# Side-chain changes in a nanobody directed at a *Variovorax* ferredoxin domain

The target was a (2Fe-2S) ferredoxin domain-containing protein from *Variovorax*: MSHSPPLVEIKLSGVVLVCGDCEERSDGPTKLKAKQVRKELKRDLVHVPGRLRVVQSTCLGLCPKKAMALVAVAGGHAPVAAEVCRDDDVADFAKALSRSIR

The starting nanobody, numbered sequentially rather than by an antibody scheme, was: QVQLVESGGGSVQAGGSLRLSCAASGSTISSNDMAWFRQAPGKGREGVAVIARSGKRFDAVKGRFTISQDNAKNTLYLQMNSLKPEDTAMYYCAAATPTSGGRFYGHEDGYNYWGQGTQVTVSS

Computed backbone of the complex, before any changes:
């Protein structure tokens, strides 16, 4: 008898990656913490259709001075990135994503 | 202000190559975040390659498209290899002037200067 594969179907449309390593850099963000940015993004993206998980990641390869890196990857869409310095930048990123996804 | 003029578009068979050029005036390209976008019929503009003024690069079509710049000629390039019919689109050069705030890469809202575009058509 055949063995069923260990795959599980999920309903994830994409992810938003928030750099957790940025706040540990000496030249990293001064006004933002990854936990606070994730909380803001989850709130701002609540109306985006489908499932868009906001998660903390390690280094995203951008390493911006005085800023935090964000990357969004979703199926059917080109990846986008941001370097955010303050809460307004985070809100603008969420707004841009909401217009792009679905 | 900044003016951007694209050239180098045209028709090519699948598997072929094209090099797009974007001549900039009114500002130096090395002082700006620069990008190539494309828009296929009935779709939104999507970023295909980005070069920040810091030199950082961000690609959406990794391995086939290469962004570069010639600061002496104030010109941005997109080398497009292994072209496929789904690459058919209007291609745009875009620039963002430096600000004290955050930056977007790969999304049209992050750029405030745009060229008129150059058509690329890839036939099978």
């Amino acid at each position: 008898m055949s063995h069923s594969p260990p795959l599980v179907e999920i309903k994830l449309s994409g992810v938003v990656l928030v750099c957790g390593d940025c706040e540990e850099r000496s030249d990293g963000p001064t006004k933002l913490k990854a936990k606070q940015v994730r909380k803001e993004l989850k709130r701002d993206l609540v109306h985006v259709p489908g499932r868009l998980r906001v998660v903390q990641s390690t280094c995203l390869g951008l390493c911006p001075k005085k800023a935090m890196a964000l990357v969004a990857v979703a199926g059917g869409h080109a990846p986008v990135a941001a370097e955010v310095c303050r809460d307004d930048d985070v809100a603008d990123f969420a707004k841009a994503l909401s217009r792009s996804i679905r | 202000q900044v003016q951007l003029v694209e050239s180098g578009g045209g028709s090519v068979q699948a598997g072929g190559s094209l090099r797009l050029s974007c001549a900039a005036s009114g500002s130096t390209i090395s002082s700006n975040d620069m990008a190539w976008f494309r828009q296929a019929p009935g779709k939104g503009r999507e970023g295909v390659a980005v070069i920040a003024r810091s030199g950082k690069r961000f690609d959406a079509v990794k391995g086939r498209f290469t962004i570069s710049q010639d600061n002496a000629k104030n010109t941005l390039y997109l080398q497009m290899n292994s072209l496929k019919p789904e690459d058919t689109a209007m291609y745009y050069c875009a620039a963002a002037t430096p600000t004290s705030g955050g930056r977007f890469y790969g999304h049209e809202d992050g750029y405030n200067y745009w060229g008129q575009g150059t058509q690329v058509t890839v036939s099978s």

All structures and binding outcomes described here were computed by a predictive model, not measured.

## CDR3 and its surroundings

The first variant, D109→E in the binder's CDR3, was predicted to be damaging. In the starting design, D109 lay against the target's helical residue A96 and formed a salt bridge with target R99. Glutamate kept the negative charge and added a methylene group, yet the complex could no longer be modelled with confidence. The extra reach may have been awkward in this particular sequence, but there was no reliable structure from which to judge.

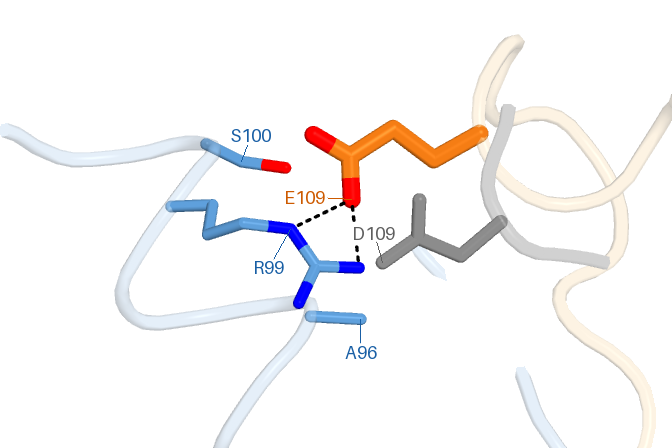
The D109→E mutation near target A96, R99 and S100, with the old side chain in gray, the new one in orange and target residues in blue. The close-ups each come from a single predicted structure, whose polar contacts are dashed; the discussion ignores those that don't recur across predictions.

With F58→M + Y105→W, predicted affinity was lower. Binder F58, in CDR2, had made no consistent contact. Y105, in CDR3, paired its backbone with that of target strand residue A81, rested against A81 and E83, and hydrogen-bonded to E83. Tryptophan is larger and lacks the tyrosine hydroxyl, so it may have disturbed this arrangement. However, the variant's placement was uncertain, and the two mutations could not be assessed separately.

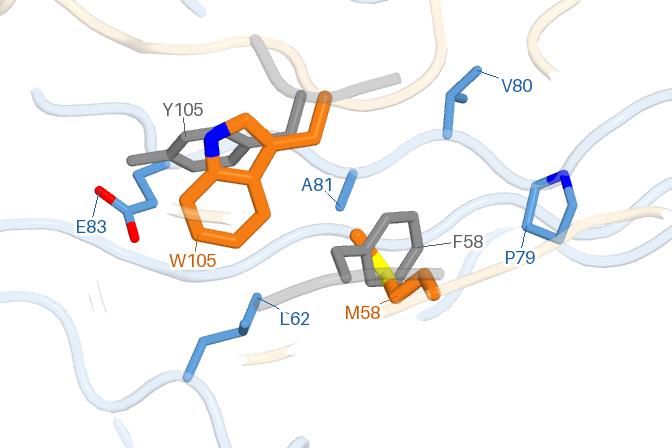
F58→M + Y105→W, shown with target L62, P79, V80, A81 and E83.

The G101→Y variant underperformed in silico. This CDR3 glycine had only grazed target C85 and D89, and with tyrosine in its place no dependable binding mode emerged. A rigid aromatic ring may have been hard to accommodate there, although the contacts did not establish a cause.

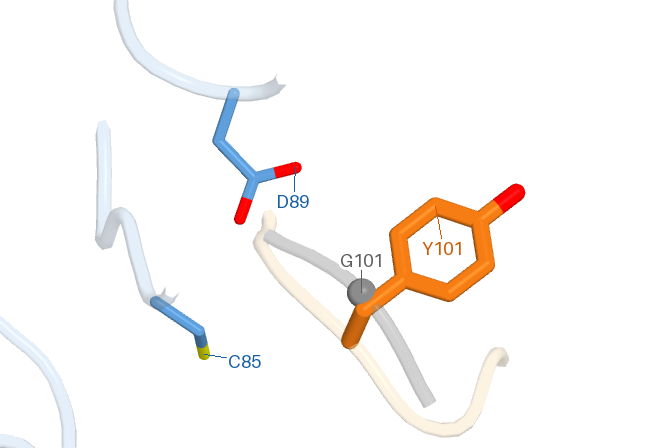
G101→Y beside target C85 and D89.

The binder mutation S100→N was predicted to be tolerated, with essentially no change. Neither serine nor asparagine engaged the target consistently, so exchanging one small polar side chain for another in this part of CDR3 plausibly mattered little. The starting design remained the parent sequence.

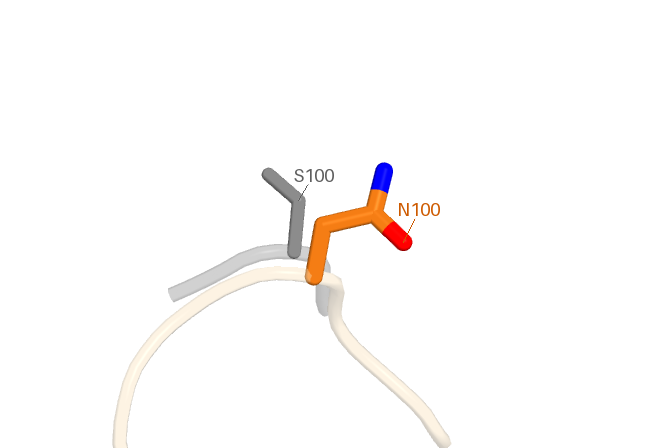
The binder's S100→N mutation, with no target residue near enough to be drawn.

## The target's acidic residues and the helix face around F93

The modelled interface improved greatly with G102→K. The CDR3 glycine had offered a backbone hydrogen bond to target D89, whereas the lysine lay against D92 in the same helix. The neighbouring binder residue R103, already paired with target E83 through its backbone, also gained a salt bridge to it. A long, positively charged side chain probably suited this acidic stretch of the target and may have helped to position R103. This variant became the parent sequence.

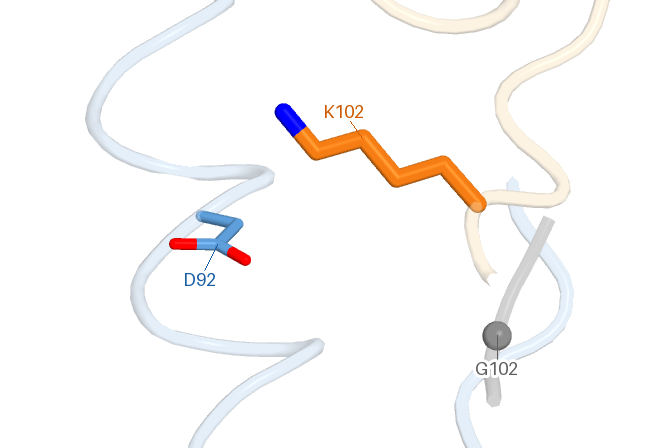
G102→K next to target D92, with the earlier binder superimposed on the new pose.

Predicted affinity fell with K102→A. Alanine touched target V84 and D89 instead of D92, and the salt bridge between binder R103 and target E83 disappeared. Since both glycine and alanine did less well than lysine, the benefit seemed to come from lysine's length or charge, and not merely from replacing a flexible glycine. Lysine was retained.

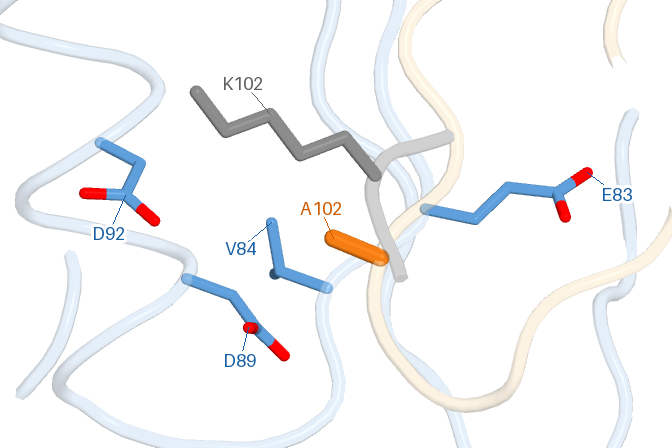
K102→A among target E83, V84, D89 and D92.

The combination G101→A + F104→W was predicted to be severely damaging. Position 101 had no lasting contact before or after. Binder F104, in CDR3, had sat between the target's strand and helix, against A82, D92 and F93. Tryptophan kept these partners and reached A96, but binder D109 lost its own contact with A96. The larger ring may have displaced part of the loop, though a contribution from the alanine could not be excluded.

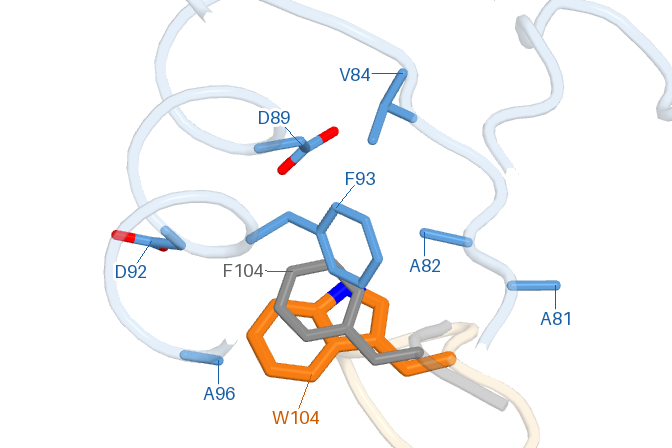
The F104→W mutation, with target residues including A82, D92, F93 and A96.

F104→Y alone caused the modelled interface to deteriorate sharply. Tyrosine preserved the contacts with target A82, D92 and F93 and added a hydrogen bond to the F93 backbone, while binder K56, in CDR2, stopped packing against target L62. The new bond evidently did not compensate for the change. One interpretation is that a hydroxyl fitted poorly in this largely nonpolar site and shifted the binder.

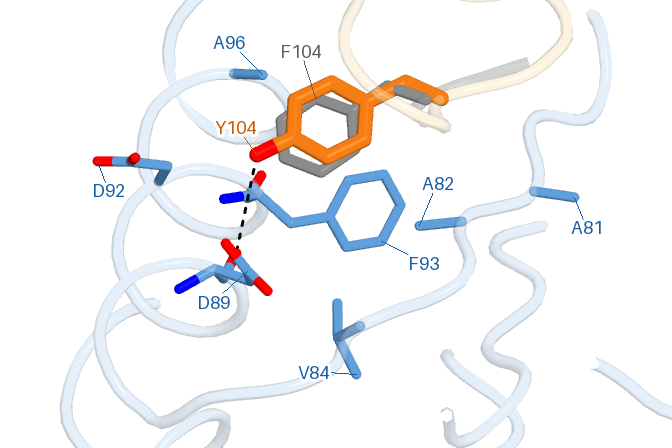
F104→Y, with target residues including A82, D92 and F93.

The F58→V + G101→R variant performed about as well as the parent sequence in silico and was not carried forward. In the parent, binder F58 had come to rest on target L62. The shorter valine lost that contact, as did binder K56, while arginine at 101 found no stable partner. Unless the two mutations offset each other, packing on L62 was dispensable here, and position 101 could accept a long, flexible side chain.

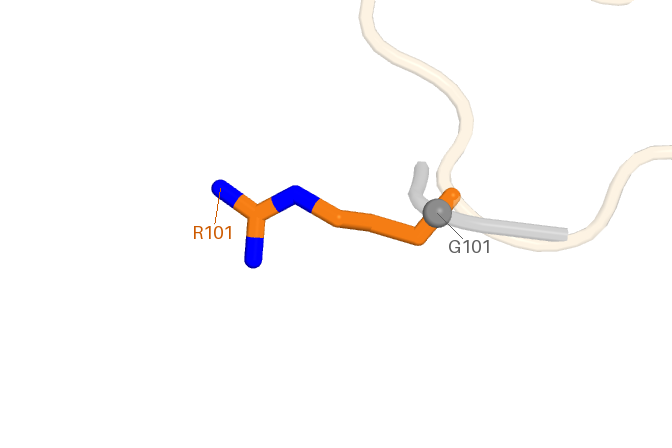
The G101→R mutation, which had no target residue close enough to show.

Predicted affinity was lower for T99→S + F104→L. Binder position 99, in CDR3, stayed clear of the target with either residue. Leucine at 104 kept the contact with target F93 but gave up A82 and D92. The smaller side chain may have left the site underfilled in this background, although the serine could also have altered the loop indirectly.

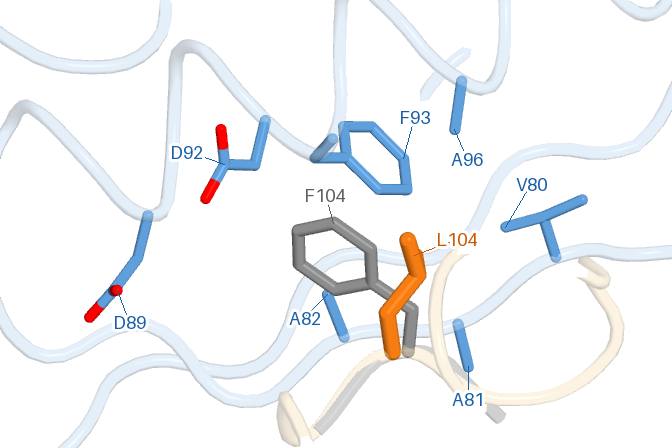
The F104→L mutation, with target residues including A82, D92 and F93.

## The target surface from V80 to S100

D109→S was predicted to be damaging. The binder's aspartate had packed against target A96 and paired with R99, whereas serine only brushed both. A short, neutral side chain cannot form a salt bridge, so the result suggested that a negative charge opposite R99 was useful.

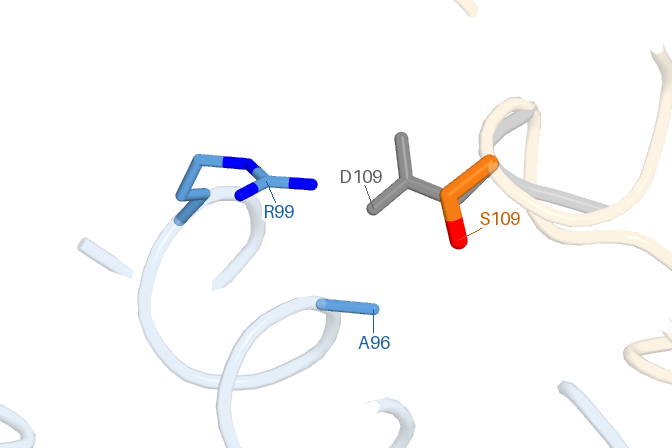
D109→S facing target A96 and R99.

The F104→I + H107→F variant underperformed by a wide margin in silico. Binder H107, in CDR3, had packed against target V80 and A96 and hydrogen-bonded to the A96 backbone and to target S100. Phenylalanine exchanged these bonds for broader packing on V80, F93, A96, L97 and S100. Isoleucine at 104 touched D92 and F93 but not A82, and binder F58 moved from target L62 to P79, V80 and A81.

The broader contact did not explain the poor result. The movement of F58 hinted that the binder had shifted to accommodate the new ring, the β-branched isoleucine, or both.

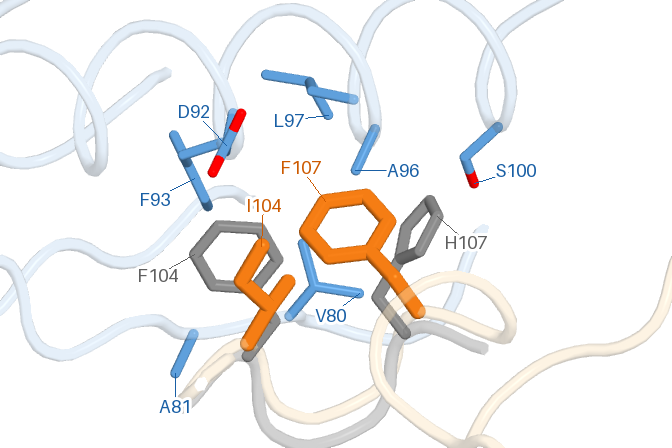
F104→I + H107→F, with target residues including V80, D92, F93, A96, L97 and S100.

F104→L + H107→L was predicted to be advantageous and became the parent sequence. Leucine at 104 lay against target D92 and F93. Leucine at 107 gave up the histidine's hydrogen bonds and packed on V80, F93 and A96. Binder F58 also gained contact with target A81, and framework residue A60 with target A78.

The two leucines thus converged on F93, and their nonpolar, adaptable side chains may have fitted this hydrophobic surface well together. F104→L had been part of a weaker variant when H107 was present, which suggested that its value depended on its neighbour. H107→L was never examined alone, so the gain could be assigned only to the pair.

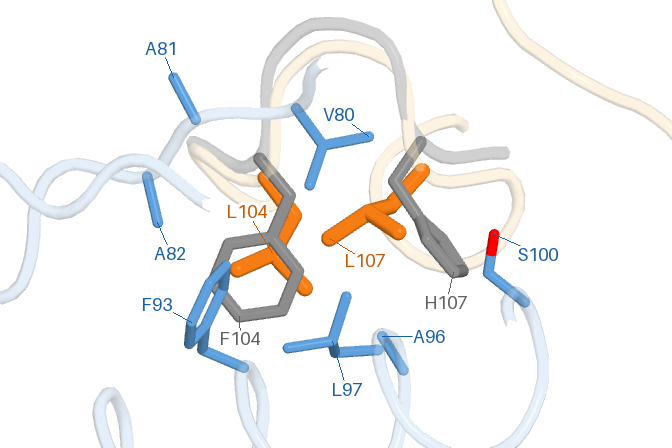
F104→L + H107→L, with target residues including V80, F93 and A96.

The modelled interface improved with R53→A + D109→E, and this variant became the parent sequence. Binder position 53, in CDR2, had no regular contact as either residue. Glutamate at 109 preserved the A96 contact and the salt bridge with target R99, and now also packed along R99, as did binder E108. Meanwhile, binder K102 shifted its packing from target D92 to D89, L104 lost contact with D92, and R103 lost its salt bridge to E83.

D109→E alone had been predicted to damage the starting design. Its longer side chain may have suited the remodelled loop better, or R53→A may have contributed indirectly. The comparison could not distinguish these possibilities.

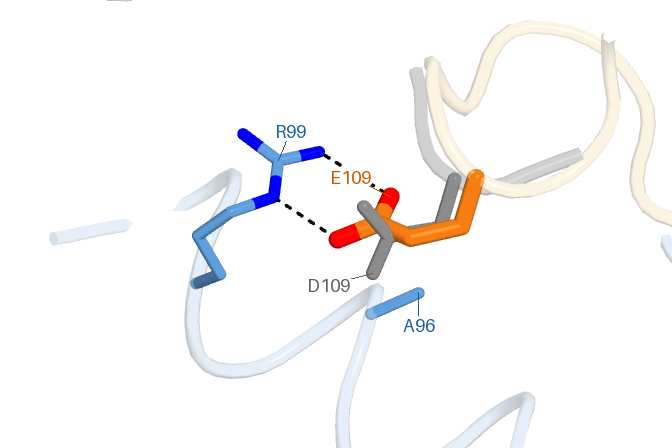
The D109→E mutation against target A96 and R99.

## CDR3 beside the target strand and helix

Predicted affinity was much lower with G101→N + G106→I. In the parent sequence, binder G101 had skimmed target A67, E83 and C85, and G106 had skimmed V80. The variant could not be placed reliably on the target. Because arginine at 101 had been tolerated in an earlier pair, suspicion fell more on position 106, where a branched side chain might crowd the strand pairing of the adjacent Y105. Neither mutation was isolated, however.

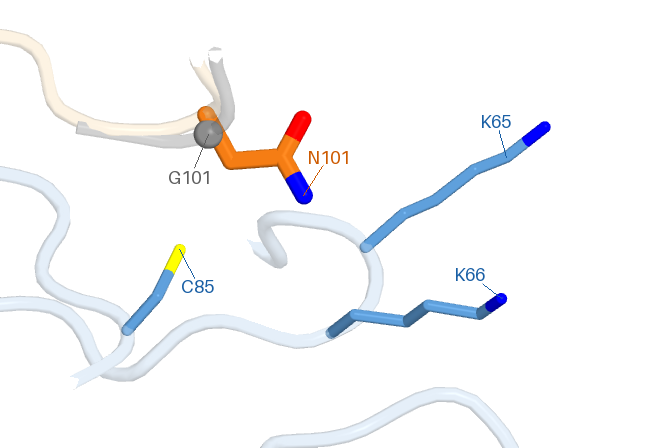
The G101→N mutation near target K65, K66 and C85.

F58→Y + L107→R was predicted to be highly damaging. Binder F58 had rested on target L62, and L107 on V80, F93 and A96, but the variant yielded no trustworthy complex. Arginine would bring a positive charge onto a hydrophobic patch near target R99, which is a plausible cause. The added hydroxyl at 58 may also have played a part.

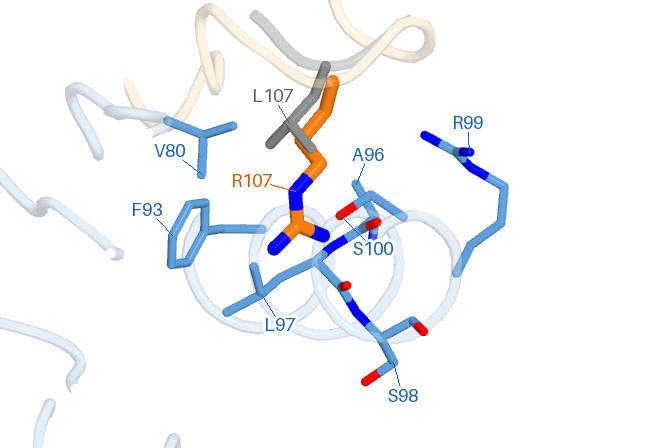
The L107→R mutation, with the variant overlaid on the earlier design's pose and target residues including V80, F93, A96 and R99.

## The interface as a whole

The best design carried R53→A + G102→K + F104→L + H107→L + D109→E and far outperformed the starting nanobody in silico. Its sequence was: QVQLVESGGGSVQAGGSLRLSCAASGSTISSNDMAWFRQAPGKGREGVAVIAASGKRFDAVKGRFTISQDNAKNTLYLQMNSLKPEDTAMYYCAAATPTSGKRLYGLEEGYNYWGQGTQVTVSS

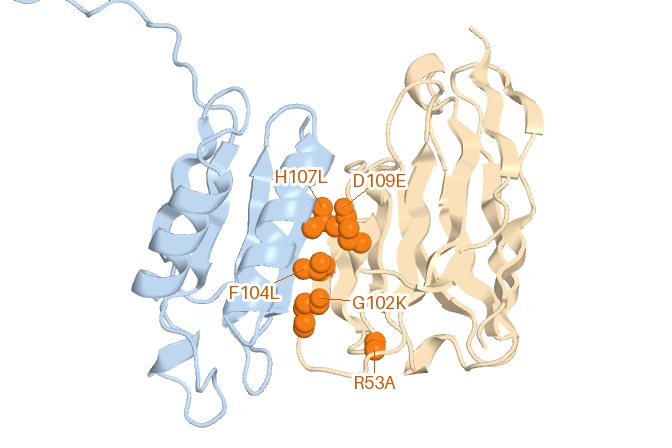
The final complex, with the target in pale blue, the binder in pale orange and side chains that differ from the start as orange spheres.

In this confidently modelled complex, CDR3 carried most of the interface. The backbones of binder R103 and Y105 paired with target E83 and A81, and Y105 also hydrogen-bonded to E83. L104 and L107 met target F93, with L107 extending to V80 and A96. Salt bridges flanked this centre, joining binder K102 to target D92, and binder E108 and E109 to target R99. At the edge, binder K56 hydrogen-bonded to the backbone of target G61, F58 touched L62 and A60 touched A78.

The predictions favored a long, positive side chain at binder position 102, paired leucines at 104 and 107, and an acidic residue at 109, whose best length appeared to depend on the surrounding sequence. They also supported keeping Y105 and G106 along the target strand, although each was changed only in combination. They disfavored small residues at 102, a short neutral residue at 109 and tyrosine at 104. On the weaker evidence of paired mutations, they also argued against tryptophan or isoleucine at 104 and phenylalanine or arginine at 107. Overall, the modelled target preferred a moderately sized nonpolar centre with complementary charges on either side.